User: The target is a TerB family tellurite resistance protein from Bacteroidota.

Target sequence: MMWDILTQDEKNKVLLKLLVHISKADLILKEGELAYLLHICRNLGLDPELIRTYMLQKDENIHEILPQTEQDRMNILFHLLFTMKSDHEIHPYEENLIFSLSFKLGFSEEITRNFIQLMKEHTSDGMPLNGMLEIVRKHNN

Starting minibinder: MIKLNWDNYDENWDMLEGKKGEFKETKEEVEELIEENKGNERLSSMLKGLLQFVEEQEEEVEDLQEELEEARQ

Computed backbone of the complex, before any changes:
Amino acid sequence: MMWDILTQDEKNKVLLKLLVHISKADLILKEGELAYLLHICRNLGLDPELIRTYMLQKDENIHEILPQTEQDRMNILFHLLFTMKSDHEIHPYEENLIFSLSFKLGFSEEITRNFIQLMKEHTSDGMPLNGMLEIVRKHNN
Amino acid sequence: MIKLNWDNYDENWDMLEGKKGEFKETKEEVEELIEENKGNERLSSMLKGLLQFVEEQEEEVEDLQEELEEARQ
Repeated sequence: MMWDILTQDEKNKVLLKLLVHISKADLILKEGELAYLLHICRNLGLDPELIRTYMLQKDENIHEILPQTEQDRMNILFHLLFTMKSDHEIHPYEENLIFSLSFKLGFSEEITRNFIQLMKEHTSDGMPLNGMLEIVRKHNN
Repeated sequence: MIKLNWDNYDENWDMLEGKKGEFKETKEEVEELIEENKGNERLSSMLKGLLQFVEEQEEEVEDLQEELEEARQ
């Protein structure tokens, strides 16, 4: 999939599709997970019926949905983290989905936990870009 | 997401100008690190992913400033 040529709306739909795919793989769409997916739809301006549409699609290998390059995988992770920060509260189901998708993107538990912690500590609007940069630097030292 | 307070044009504009400064500083630092780490393919690729994200945020700021200008007219 060619992530870098997608419009923002198309990227938002890919992100939702990835999250639904992860939720399906657990064979449990818990109430917390559904509430989170609905919250994501609202934040991204997406039709919540897309959740049902993606749930009913025949199973795809998630690697066919994921971009191939490390650059694009990292960019998706940042989109995920930014979306999850929108209301200051990170629900346990949200953390589980972040870890699951991050692992499939090829990132370690350590870097993922550091990003989640950064998002929890950052209470202002916008992005903690300097903190994100430092985490990326540390991960490869 | 960058959120506007539509009740206060000047506050929004000043906030967006501040973000442009933050983006410029971050981009310069990330670009230097990419150059310094060309031999580390994974690190440089991850830094390029961060750079791409910052560039996307800059585009959002520019779009929001255009929207503010149009709303003021």

The structures and binding changes discussed here are computed, not measured. What do L47Y and E56T do in the binder's second helix?

Model: The variant comes out behind in the prediction, so the starting design remains the reference. Tyr47 keeps leucine's contact with target Val136 and adds Leu133. Thr56, however, only grazes target Gln8, giving up glutamate's salt bridge to Lys11 and hydrogen bond to His79. That loss is a plausible cause, though neither mutation is tested alone.

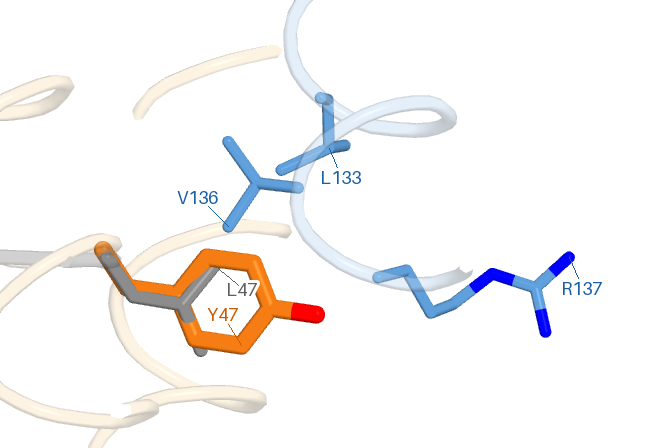
L47Y near target Leu133, Val136 and Arg137, with the old side chain gray, the new one orange and target residues blue. In every panel, a dashed line is a polar contact in that particular model; the text follows the consensus of the predictions, so the two can differ.

User: What about Q52R, in the same helix?

Model: The prediction is essentially unchanged, and the reference stays. Gln52 hydrogen-bonds to target Gln71 and rests against Asn75. Arginine loses both and puts a positive charge near target Lys11, apparently at little net cost.

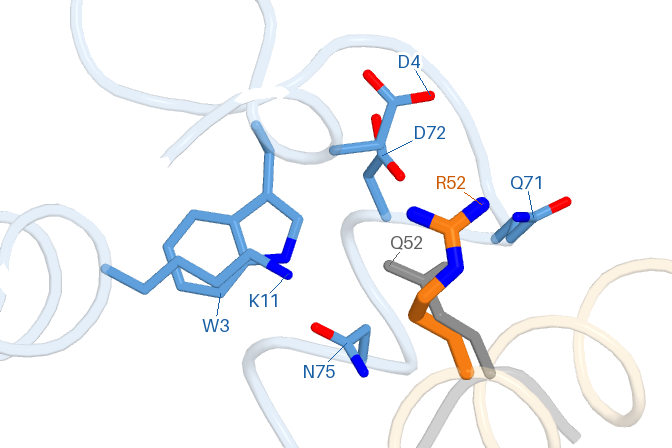
Q52R with target Lys11, Gln71 and Asn75.

User: And L43R?

Model: It is level with the reference by the score and is not kept. Leu43, in helix 2, lies against target Val136 and Asn140, whereas arginine merely brushes that area. Those leucine contacts seem dispensable.

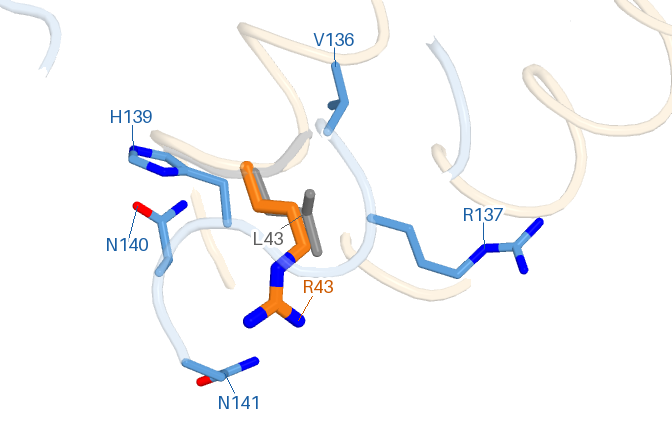
L43R with target Val136, Arg137 and Asn140.

User: How do E56D and Q57M fare together?

Model: They are predicted to strengthen binding, and this variant becomes the reference. The shorter Asp56 retains the bonds to target Lys11 and His79, sits against His79 and adds a hydrogen bond to Asn75. Next door, Met57 settles against target Phe82, which glutamine hardly reached, and a flexible nonpolar chain suits that aromatic ring. Either mutation could be responsible.

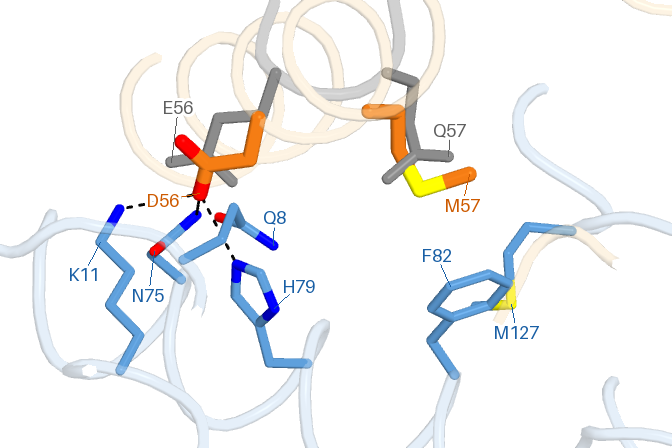
E56D and Q57M with target Lys11, Asn75, His79 and Phe82.

User: What happens with R42L?

Model: It is inferior by the score, so Arg42 stays. This helix 2 arginine forms a salt bridge with target Glu70. Leucine still touches Glu70 and reaches Asn140, but cannot pair with the charge. An oily side chain may be poorly suited to these polar neighbors.

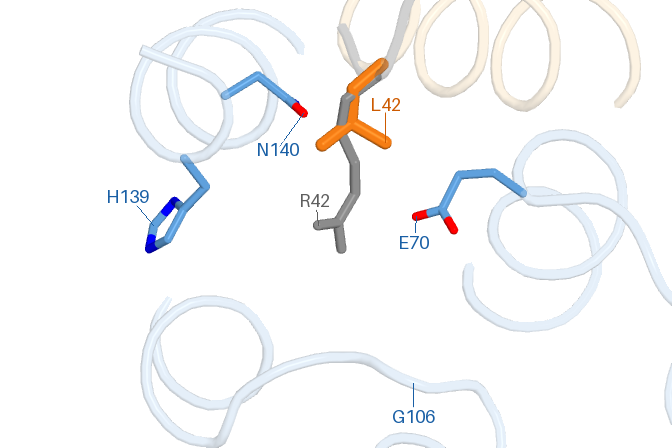
R42L with target Glu70 and Asn140.

User: Suppose L33F, L50I, F53I and D56E are combined.

Model: The variant falls far behind in the prediction and is dropped. In helix 1, Phe33 keeps leucine's contacts with target Leu133 and Arg137. In helix 2, Ile50 loses target Phe78 while picking up Met132 and Val136. Phe53 spans a largely hydrophobic patch, and the smaller isoleucine surrenders target His79, Phe82, Leu129 and Met132. Glu56 keeps the salt bridge but loses His79. Thinner packing at the center is a likely cause, though no single mutation can be blamed.

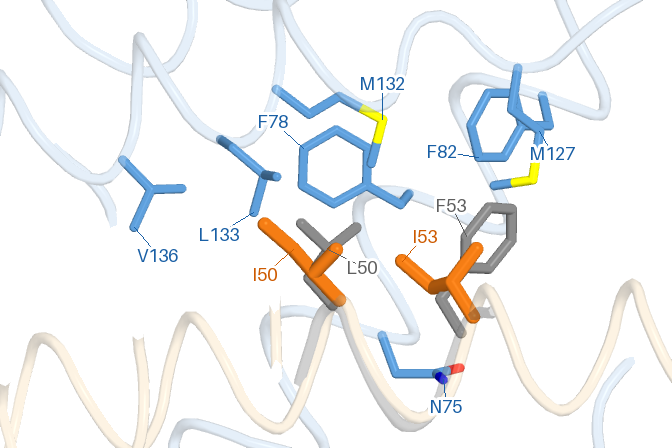
F53I and L50I with target Phe78, Phe82, Met132 and Leu133.

User: And F23I, R42Y, V54Y and D56M?

Model: These are predicted to weaken binding greatly, and the reference stands. The binder can no longer be placed reliably, so its new contacts are unknown. The mutations remove the charges that pair with target Glu70 and Lys11, and reshape binder positions 23 and 54, which both meet target Leu129. Any of these could matter.

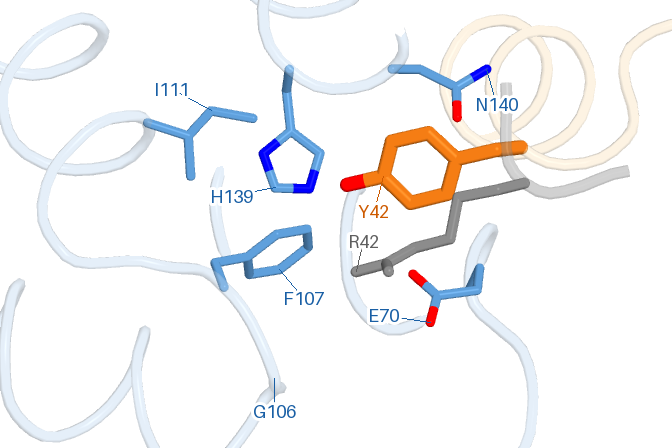
R42Y with target Glu70, Gly106 and Phe107.

User: What do Q52T and D56Q give?

Model: A variant that is far inferior by the score and is set aside. Gln56 still hydrogen-bonds to target Asn75 and His79 but, being neutral, loses the Lys11 salt bridge. Thr52 largely withdraws from Asn75, and binder Phe53 loses target Leu129. Since position 52 tolerates arginine, the missing charge at 56 is the stronger suspect.

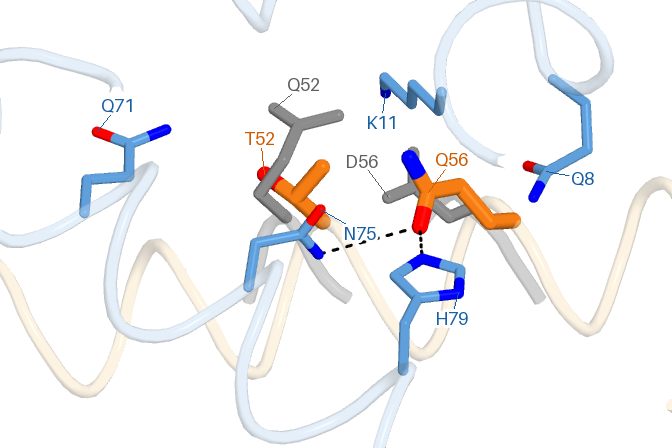
D56Q and Q52T with target Lys11, Asn75 and His79.

User: How does K19Y, in helix 1, compare?

Model: It comes out ahead in the prediction and becomes the reference. Lysine scarcely reaches target Gly126, while tyrosine lies against both Asp125 and Gly126. A flat ring probably suits this loop because glycine leaves the backbone accessible. Binder Gln52 also gains a contact with target Asp4.

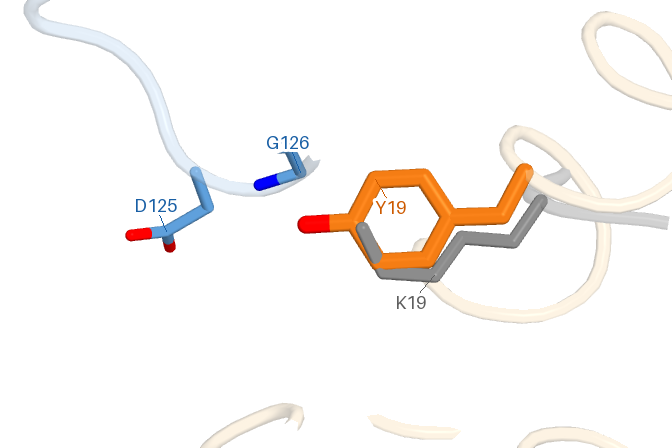
K19Y with target Asp125 and Gly126.

User: What about E22N with T26V, along that helix?

Model: Predicted binding holds steady, and neither is kept here. Glu22 has no consistent partner, and asparagine only skims target Met127, Leu129 and Asn130. Valine, similar in shape to threonine, preserves its contact with target Leu129.

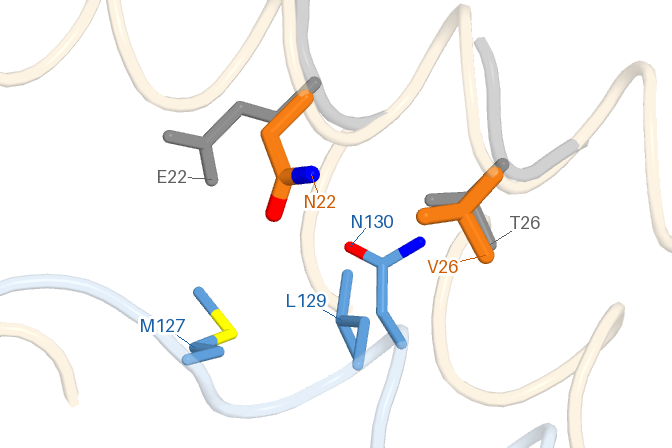
T26V and E22N with target Met127, Leu129 and Asn130.

User: And E29A with R42P?

Model: The variant ties with the reference in the prediction and is not adopted. In helix 1, Ala29 mostly gives up glutamate's contact with target Leu133, and Pro42 loses the Glu70 salt bridge. That bridge is therefore not indispensable. The contacts don't explain why this pair is tolerated when R42L is not.

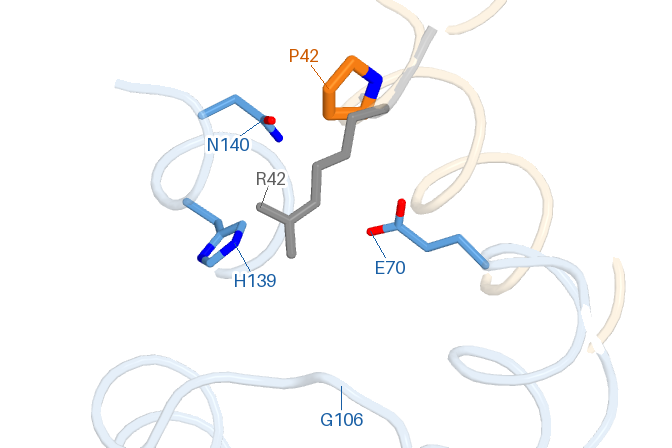
R42P with target Glu70 and Asn140.

User: Does V54I change anything?

Model: Very little by the score, so valine stays. Both side chains reach from helix 2 to target Leu129, and the extra carbon finds no new partner.

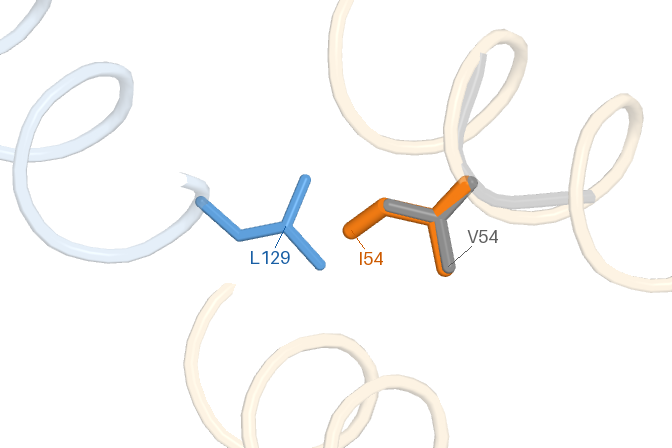
V54I with target Leu129.

User: What of T26V, L33A, S45G and Q52M together?

Model: This variant is superior by the score, and all its mutations enter the reference. Met52 adds target Gln71 to the Asp4 and Asn75 contacts of glutamine. Val26 still meets target Leu129, while Gly45 nearly loses serine's contact with target Glu70. Ala33 retreats from target Leu133 and Arg137, and binder Glu36 gains a salt bridge to Arg137, perhaps because there is now room. The credit cannot be divided among them.

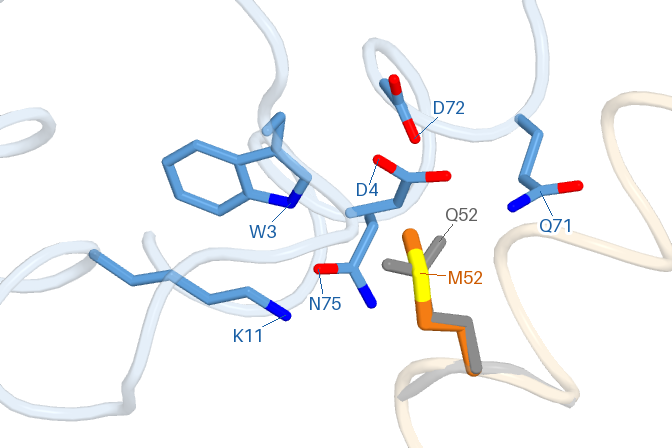
Q52M with target Asp4, Gln71 and Asn75.

User: How about G21A and E31R?

Model: They leave predicted binding about the same and are not retained. Neither helix 1 position has a lasting target contact, before or after.

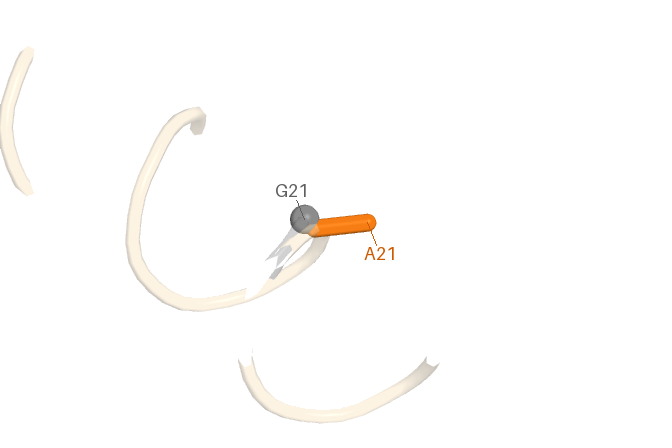
G21A, with no target residue close enough to draw.

User: And E22M with M52F?

Model: The pair is predicted to weaken binding, so the reference holds. Met22 adds target Met127 to the Leu129 contact that glutamate now makes. Phe52 keeps target Gln71 but loses Asp4 and Asn75, perhaps because a rigid ring adapts less well than methionine. Target Met127 also leaves binder Phe53 and meets Ile2, Tyr19 and Phe23. Either rearrangement might be costly.

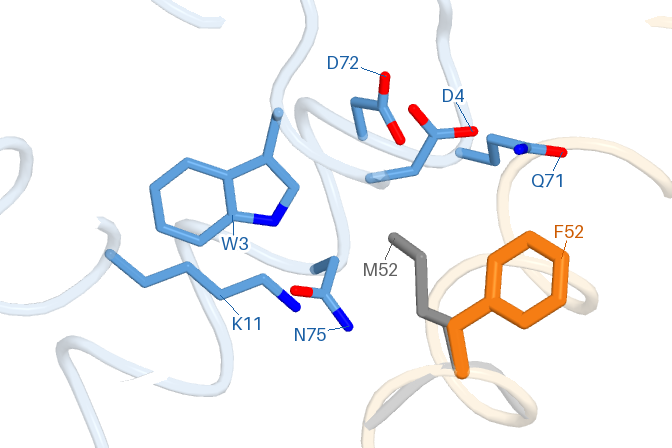
M52F with target Asp4, Gln71 and Asn75.

User: What does M15V do?

Model: It makes no appreciable difference to the prediction and is not kept. Met15, in helix 1, just grazes target Asp125, so little is lost when valine falls out of reach.

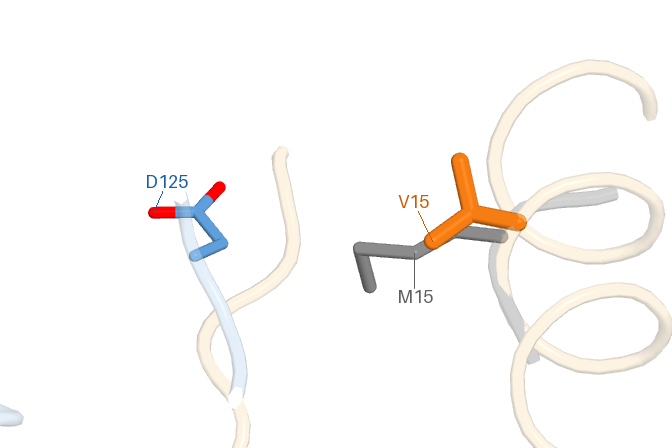
M15V with target Asp125.

User: Which design is best overall?

Model: The one carrying K19Y, T26V, L33A, S45G, Q52M, E56D and Q57M. It comes out far ahead of the start in the prediction, with a confidently modelled interface.

Final sequence: MIKLNWDNYDENWDMLEGYKGEFKEVKEEVEEAIEENKGNERLSGMLKGLLMFVEDMEEEVEDLQEELEEARQ

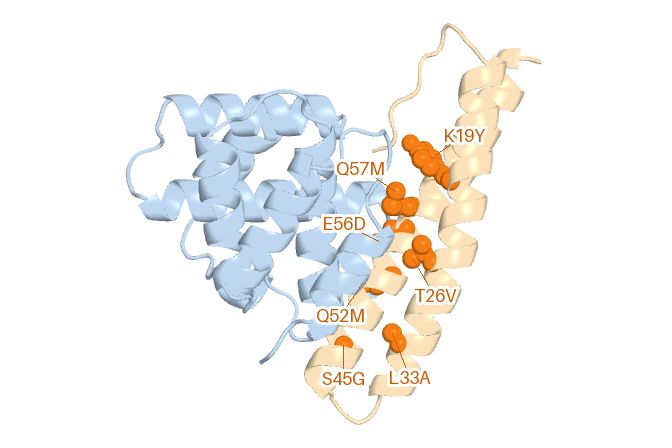
The final complex, with the target pale blue, the binder pale orange and side chains that differ from the start as orange spheres.

User: What does this target want from a binder?

Model: The predictions favor a hydrophobic center on helix 2. Binder Phe53 covers target Phe78, His79, Phe82, Met127, Leu129 and Met132, supported by Leu50 and Met57, while Met46 meets target Met74, Phe107 and Val136. From helix 1, Phe23, Val26 and Val30 cover target Leu129 and Leu133, and an aromatic ring at 19 suits the Gly126 loop.

Around that center, the favored design has a short acid at 56 for target Lys11, Asn75 and His79, a flexible methionine at 52, Glu36 for target Arg137, and Arg42 for target Glu70.

The predictions argue against leucine at 42 and, less directly because other mutations come with them, against neutralizing 56, shrinking Phe53 or putting phenylalanine at 52. The substitutions tried at binder positions 15, 21, 31 and 43 offer no predicted gain.